Designing a nanobody against the Doc toxin

The starting design was a 118-residue nanobody that sat against a largely helical surface of the bacterial toxin Doc (death on curing protein).

Target sequence: MKVIYTEQSLDSLEESLHFLIEEQELPLEKVLAIKTQLLDRADSLVTYSKTGQIEEYLEHLDKEHRRLIEGYFKIIYRIEGELIYITDFFDTRQNPEKMKG

Starting nanobody: ELQLVESGGGLVQAGGSLTVSCAASGFSIKNYILHWSRQAPGKERELVATIISGRLIIYADTVKGRFTISRDNAKNTLYLQMNSLKPEDTAMYYCARSTLLLLNLFYWGQGTQVTVSG

Computed backbone of the complex, before any changes:
Amino acid sequence: MKVIYTEQSLDSLEESLHFLIEEQELPLEKVLAIKTQLLDRADSLVTYSKTGQIEEYLEHLDKEHRRLIEGYFKIIYRIEGELIYITDFFDTRQNPEKMKG
Amino acid sequence: ELQLVESGGGLVQAGGSLTVSCAASGFSIKNYILHWSRQAPGKERELVATIISGRLIIYADTVKGRFTISRDNAKNTLYLQMNSLKPEDTAMYYCARSTLLLLNLFYWGQGTQVTVSG
Repeated sequence: MKVIYTEQSLDSLEESLHFLIEEQELPLEKVLAIKTQLLDRADSLVTYSKTGQIEEYLEHLDKEHRRLIEGYFKIIYRIEGELIYITDFFDTRQNPEKMKG
Repeated sequence: ELQLVESGGGLVQAGGSLTVSCAASGFSIKNYILHWSRQAPGKERELVATIISGRLIIYADTVKGRFTISRDNAKNTLYLQMNSLKPEDTAMYYCARSTLLLLNLFYWGQGTQVTVSG
């Protein structure tokens, strides 16, 4: 199994991390720790790919998107053969309609 | 397409001032780390100023107090105001984008030349 970070997921995470710094005024050190925790959790899918539950807000895409919960974030992914695509890092304090598959 | 285009370079007398600009397209500058770097002939590229957020700004010691980095998010443009210029500030000035996610992975502009004559 191999984890692939989509450009969409990385852009979403970068935007969310900057929001934590700018709007929530978290210290940089804490924001970098959140980044590390999210990336480590997503990388763990190489061993436990089916750990995440089906993500209901993305069922309309009909691709069996799954989620992991880490802090306030959902890590959104789908499995295709031996590839695991990370499609979003979604801050659950946002409108769920912004979640990306 | 992701692009960074610097402008505003030129020839200036020592002690003078100059502002260089960097117009960004293909991404929103508010969501990324932005930098100014410079490279003098025969020297290594040197990081001059970094803006992580409106409140997190870092300067190289060699320019602190003389240079000011700023951005206009509505115009998607990065600025470097350079005051009290010295001949040692003569260099090609590059704007760059990096991310919190990938250390040392930079996207660079093409540069604008600043020449300070004594």

Residues are numbered sequentially along each chain, not by an antibody convention. All structures and outcomes here were computed, and none was measured in an experiment.

In CDR1, N31 lay against target E15 and made a backbone hydrogen bond with target H18, while Y32 hydrogen-bonded to target D11 and rested on target E14. In CDR2, G54 made a backbone hydrogen bond with target E22, and R55 formed a salt bridge with target E25. Framework R71 paired with target E22. In CDR3, T99 touched target E14, and L100 and L101 combined backbone hydrogen bonds with packing against the target's L10, L13, E14, L17, H18 and K35. Every mutation below was made in the nanobody.

1. The first trial made I58Y in CDR2, where isoleucine had no lasting contact with the target. Predicted affinity increased, and the mutation was kept. The tyrosine only grazed target L28, so the contacts offer little explanation for the gain.

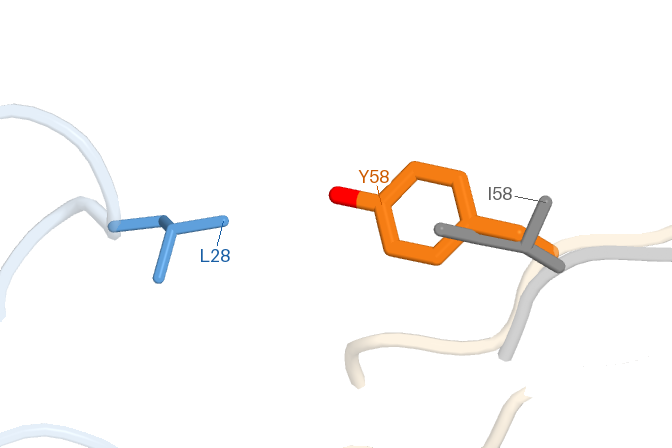
I58Y beside target L28, with the old side chain in gray, the new one in orange and target residues in blue. Only one of the repeated predictions is pictured each time, with dashes for its possible hydrogen bonds; the text goes by what most predictions agree on, which may be fewer bonds.

2. L100W replaced a CDR3 leucine that packed against target L17, H18 and I21 and made backbone hydrogen bonds with target E14 and K35. Compared with the best design so far, predicted affinity decreased sharply, and leucine stayed. The nanobody could not be placed reliably, perhaps because the large indole ring was hard to accommodate.

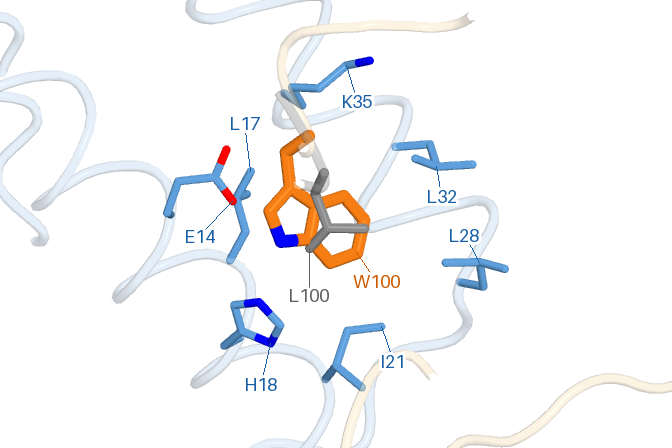
L100W with target E14, L17, H18, I21 and K35 among its neighbours.

3. I52L and L100V were tried together. In CDR2, I52 had brushed target H18, I21 and L28, while L100 lay against target L17, H18 and I21. A large decrease in predicted affinity ruled out the pair. No dependable binding arrangement emerged. Valine may have been too short to replace leucine, but either mutation could have been responsible.

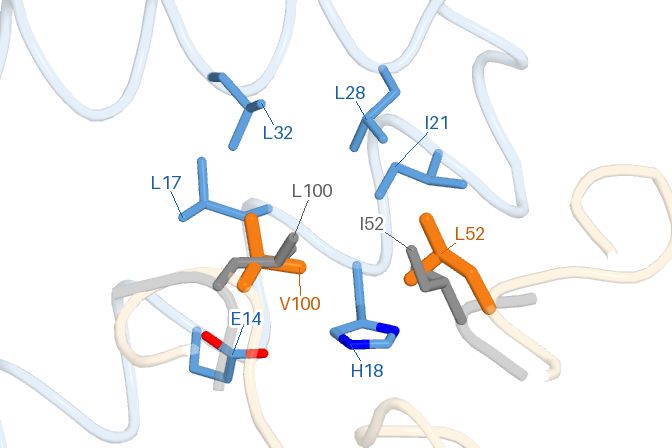
L100V and I52L near target L17, H18, I21 and L28.

4. I52Y changed the same lightly engaged isoleucine, and T99N changed a CDR3 threonine that rested on target E14. Predicted affinity fell steeply, and neither was kept. Y52 made a backbone hydrogen bond with target H18 and packed against target L28, and N99 still met target E14. However, binder Y32 lost target D11 and E14, and binder R55 lost its bond to the backbone of target I21. The new contacts apparently came at the expense of more useful ones.

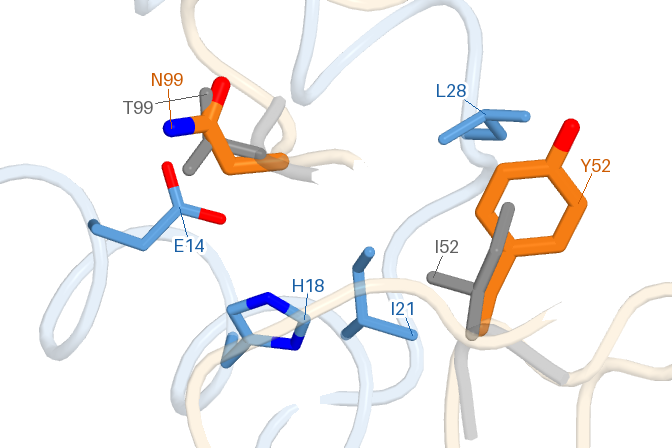
I52Y and T99N with target E14, H18, I21 and L28.

5. N31H was combined with S53Y. N31 had engaged target E15 and H18, whereas S53 in CDR2 only skimmed target I21 and E22. The pair greatly decreased predicted affinity and was dropped. Y53 hydrogen-bonded to target E14 and lay against target H18, I21 and E22, and its CDR2 neighbours gained contacts too. Yet H31 had no stable partner, binder Y32 lost target D11 and E14, and binder L100 left target H18. Gains in CDR2 seemed unable to offset a disengaged CDR1.

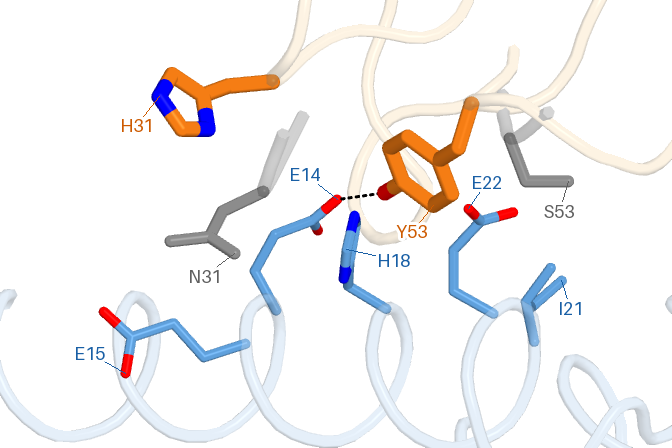
S53Y and N31H with target E14, E15, H18, I21 and E22.

6. S53D and G54D replaced the serine near target I21 and E22 and the glycine that made a backbone hydrogen bond with target E22. Predicted affinity decreased markedly, so both were discarded. D53 remained marginal, D54 made no lasting contact, and binder Y32 lost its partners, although binder I52 settled against target L28. Repulsion between the added carboxylates and target E22 was a likely cause.

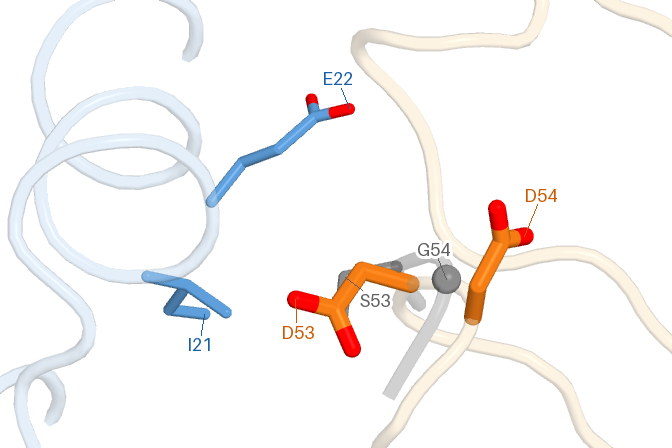
S53D and G54D beside target I21 and E22.

7. R55N exchanged a CDR2 arginine that hydrogen-bonded to the backbone of target I21 and E22 and lay along target E25, forming a salt bridge with it. Predicted affinity decreased, and arginine was retained. N55 held no persistent contact, probably because a short, neutral amide supplied neither the reach nor the charge suited to this acidic patch.

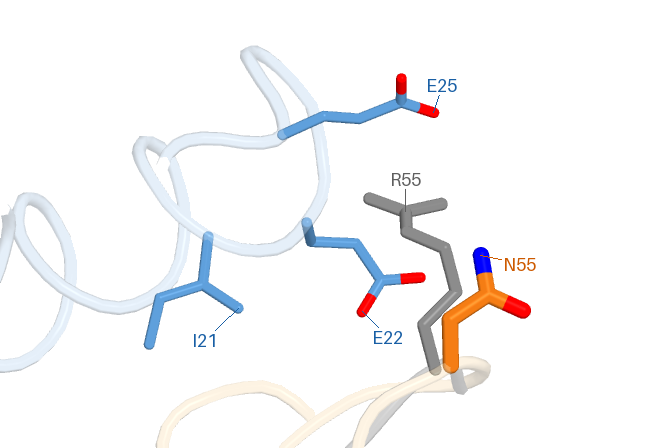
R55N with target I21, E22 and E25.

8. L101I altered the CDR3 leucine that packed against target L10, L13, E14 and K35. Predicted affinity rose, and the mutation joined I58Y in the best design so far. Isoleucine preserved the backbone hydrogen bond with target E14 and all the packing except that with target K35. Branching closer to the backbone may have suited the loop, though no new contact accounted for the increase.

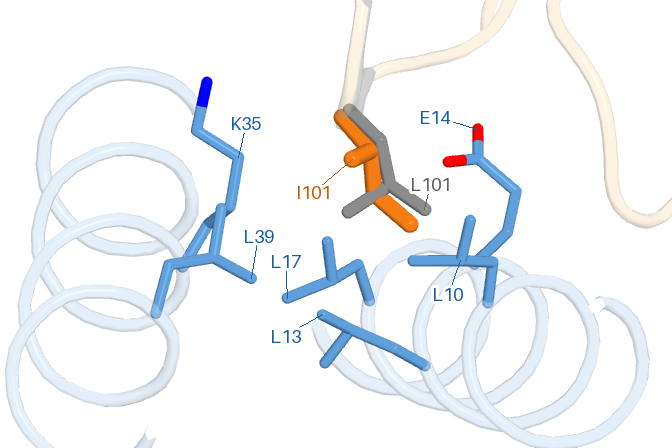
L101I among target L10, L13, E14, L17, K35 and L39.

9. This trial paired L34M, at a CDR1 position with no regular target contact, with G54S, at the glycine bonded to target E22. The result was an increase in predicted affinity, and both were carried forward. M34 remained out of contact. S54 kept the backbone bond and added a side-chain hydrogen bond to target E22, which also gained a salt bridge from binder R55. This polar network was a plausible source of the gain, but the mutations were not tested separately.

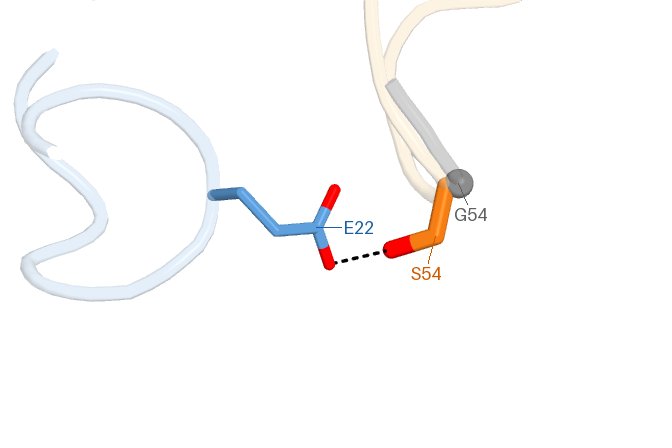
G54S beside target E22.

10. I33V shortened a CDR1 residue that lightly touched target H18. Predicted affinity was essentially unchanged, and isoleucine stayed. Valine made only glancing contact with target E14 and H18, suggesting that the missing methyl group had contributed little.

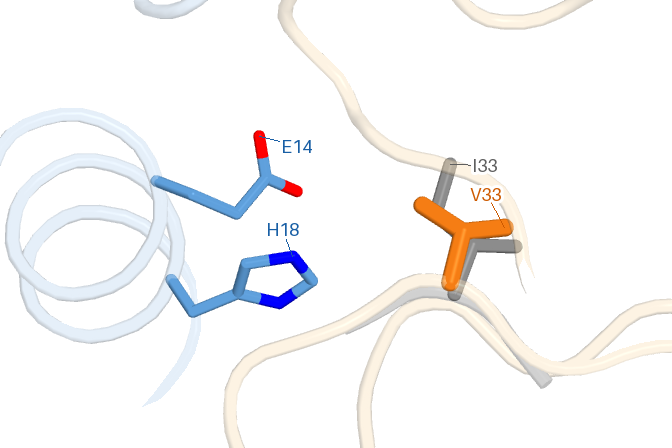
I33V with target E14 and H18.

11. S54T added a methyl group to the serine that bonded to target E22 through both backbone and side chain. Predicted affinity held about level, so serine remained. Threonine reproduced those bonds and also packed against target E22. The hydroxyl common to both residues probably mattered more than the extra packing.

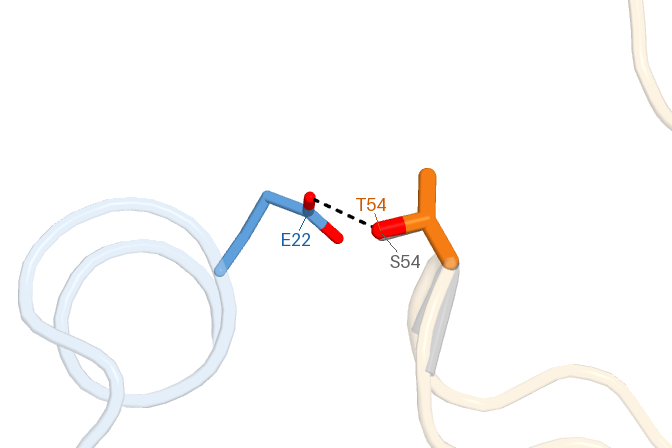
S54T beside target E22.

12. S98D changed a CDR3 serine that just reached target E14. Predicted affinity dropped sharply, and the mutation was rejected. With no reliable model of the complex, the cause was uncertain, although a carboxylate near target E14 could have been repelled.

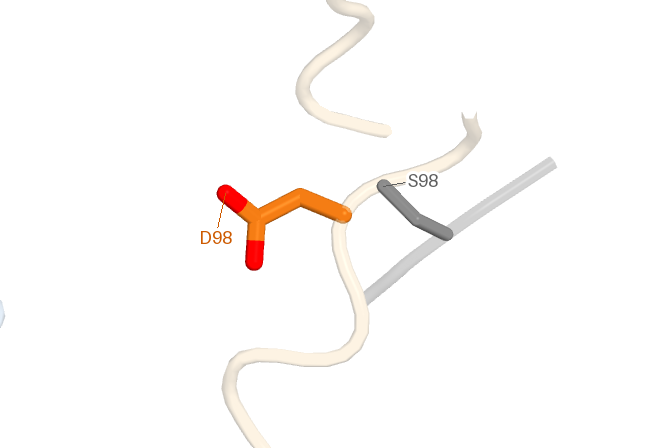
S98D, with no target residue close enough to be drawn.

13. Y32D replaced the CDR1 tyrosine that hydrogen-bonded to target D11 and leaned on target E14. There was a large decrease in predicted affinity, and tyrosine was kept. D32 put a negative charge close to target E14. Repulsion, together with the loss of the ring and its hydroxyl, probably outweighed a contact gained between binder L100 and target I21.

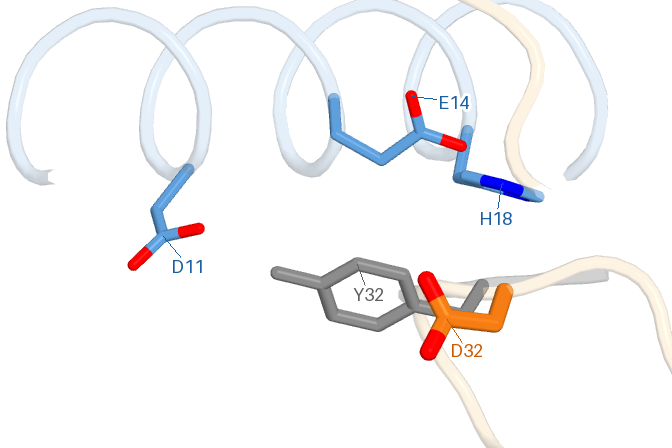
Y32D with target D11, E14 and H18.

14. I52T was made alone, at the isoleucine that brushed target H18, I21 and L28. It decreased predicted affinity and was not adopted. T52 gained a backbone hydrogen bond with target H18, but its smaller, more polar side chain may have been a poorer match for the nonpolar target residues I21 and L28.

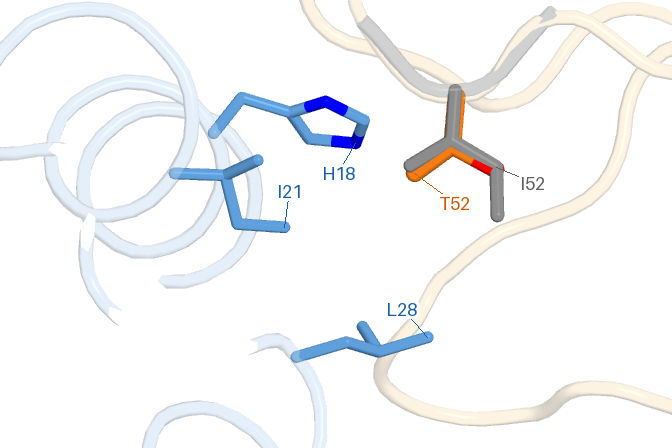
I52T with target H18, I21 and L28.

15. L100W was tried again, now in a design that also carried L101I, L34M and G54S. Here leucine lay against target L17 and H18, with backbone bonds to target E14 and K35. Predicted affinity decreased greatly, leaving the best design so far unchanged. Tryptophan kept the backbone bonds and spread across target E14, L17, I21, L28, V31 and L32. The backbone bond with target H18 passed from binder N31 to K30, and binder L56 met target I21. The bulky ring seemed to shift the nanobody into a less favorable position despite its broader contact.

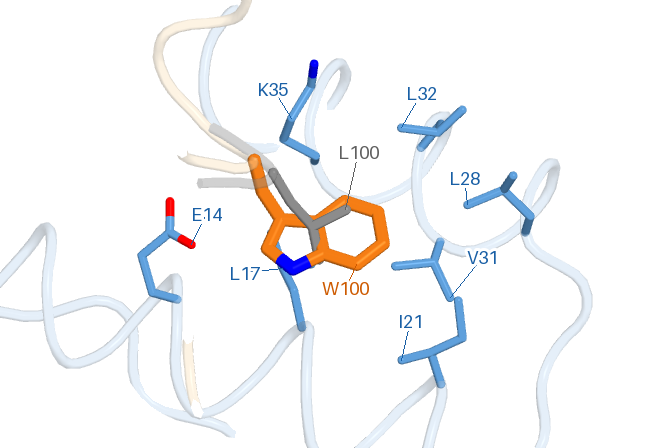
L100W among target E14, L17, I21, L28, V31, L32 and K35.

16. N31P and S54D changed the asparagine that engaged target E15 and H18 and the serine bonded to target E22. Predicted affinity fell far below that of the best design so far, and both were set aside. Proline kept the backbone bond with target H18 but no longer packed against target E15, and D54 scarcely reached target E22. Binder Y32 lost its bond to target D11, and binder R55 its salt bridge with target E22. Extra packing by binder I52 and L100 apparently could not compensate.

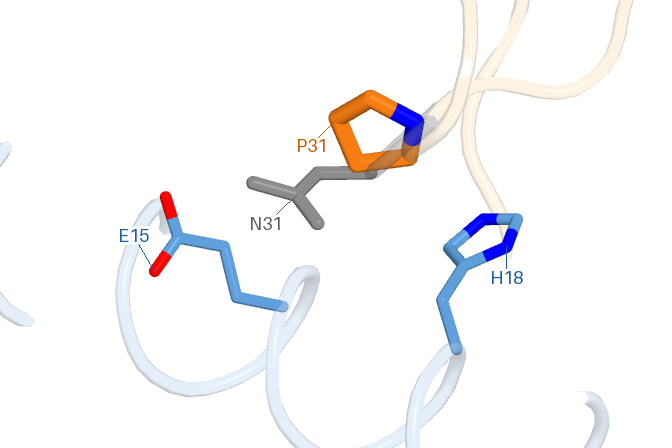
N31P with target E15 and H18.

17. S54D was next paired with S98T, changing the serines that bonded to target E22 and skimmed target E14, respectively. Predicted affinity declined, and neither was retained. T98 had no lasting contact, D54 only grazed target E22, and binder R55 again lost its salt bridge there. This fitted a charge mismatch at position 54, although aspartate was never tried there alone.

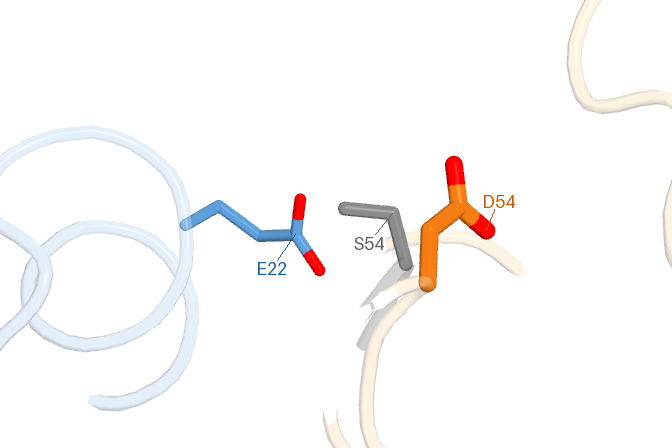
S54D beside target E22.

18. N31D was combined with I101R. N31 had contacted target E15 and H18, and I101 had nestled against target L10, L13 and E14. Predicted affinity decreased steeply, and the pair was discarded. No trustworthy placement was found. An acid beside target E15 or a charged group among the target's leucines could each have contributed.

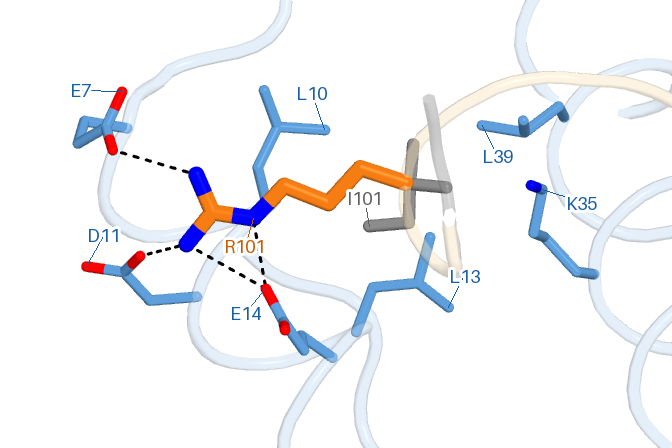
I101R with target L10, L13, E14, K35 and L39 among its neighbours.

19. I101V trimmed the isoleucine that packed against target L10, L13 and E14. Predicted affinity showed no clear change, and isoleucine stayed. Valine lost target L10 but kept the other packing and the backbone bond with target E14, suggesting that the lost contact was dispensable.

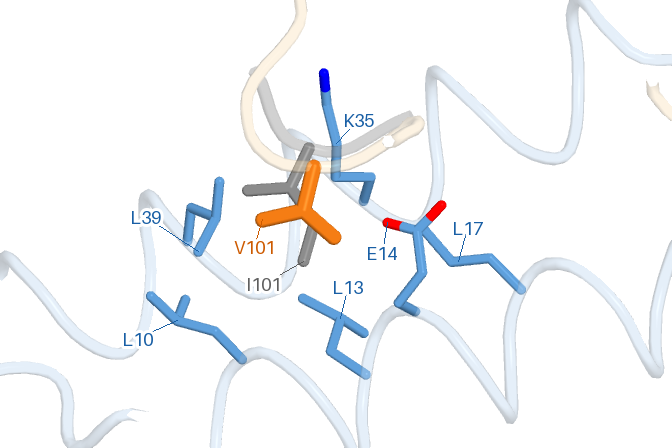
I101V among target L10, L13, E14, L17, K35 and L39.

The best design overall came from trial 9 and carried L34M, G54S, I58Y and L101I. Its predicted affinity was much higher than that of the starting design, and its interface was modelled with confidence.

Final nanobody: ELQLVESGGGLVQAGGSLTVSCAASGFSIKNYIMHWSRQAPGKERELVATIISSRLIYYADTVKGRFTISRDNAKNTLYLQMNSLKPEDTAMYYCARSTLILLNLFYWGQGTQVTVSG

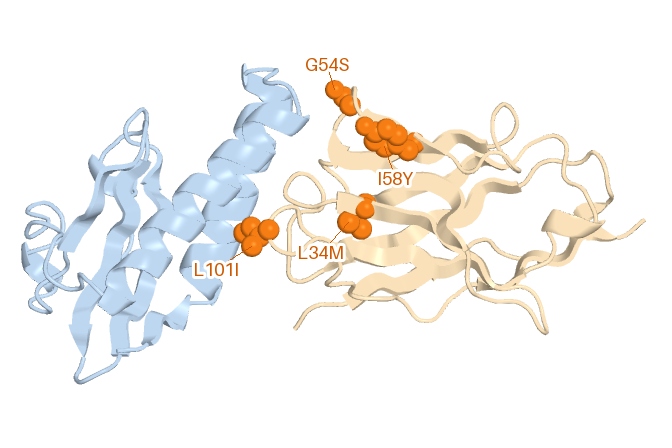
The final complex, with the target in pale blue, the nanobody in pale orange and side chains that differ from the start as orange spheres.

The predictions favored a binder that met Doc's acidic residues with hydrogen-bond donors and its leucines with moderately sized aliphatic side chains. In CDR3, this meant leucine at 100 and isoleucine or valine at 101, with backbone bonds to target E14. In CDR1, it meant tyrosine at 32 against target D11 and E14, and probably asparagine at 31, which was changed only alongside other positions. In CDR2, the favored designs had serine or threonine at 54 and arginine at 55, facing target E22 and E25, with isoleucine at 52 and tyrosine at 58 making only light contact. The predictions disfavored aspartate near the target's glutamates, tryptophan at 100, and combinations with bulky CDR2 residues that gained local contacts while binder Y32 lost its hold on the target.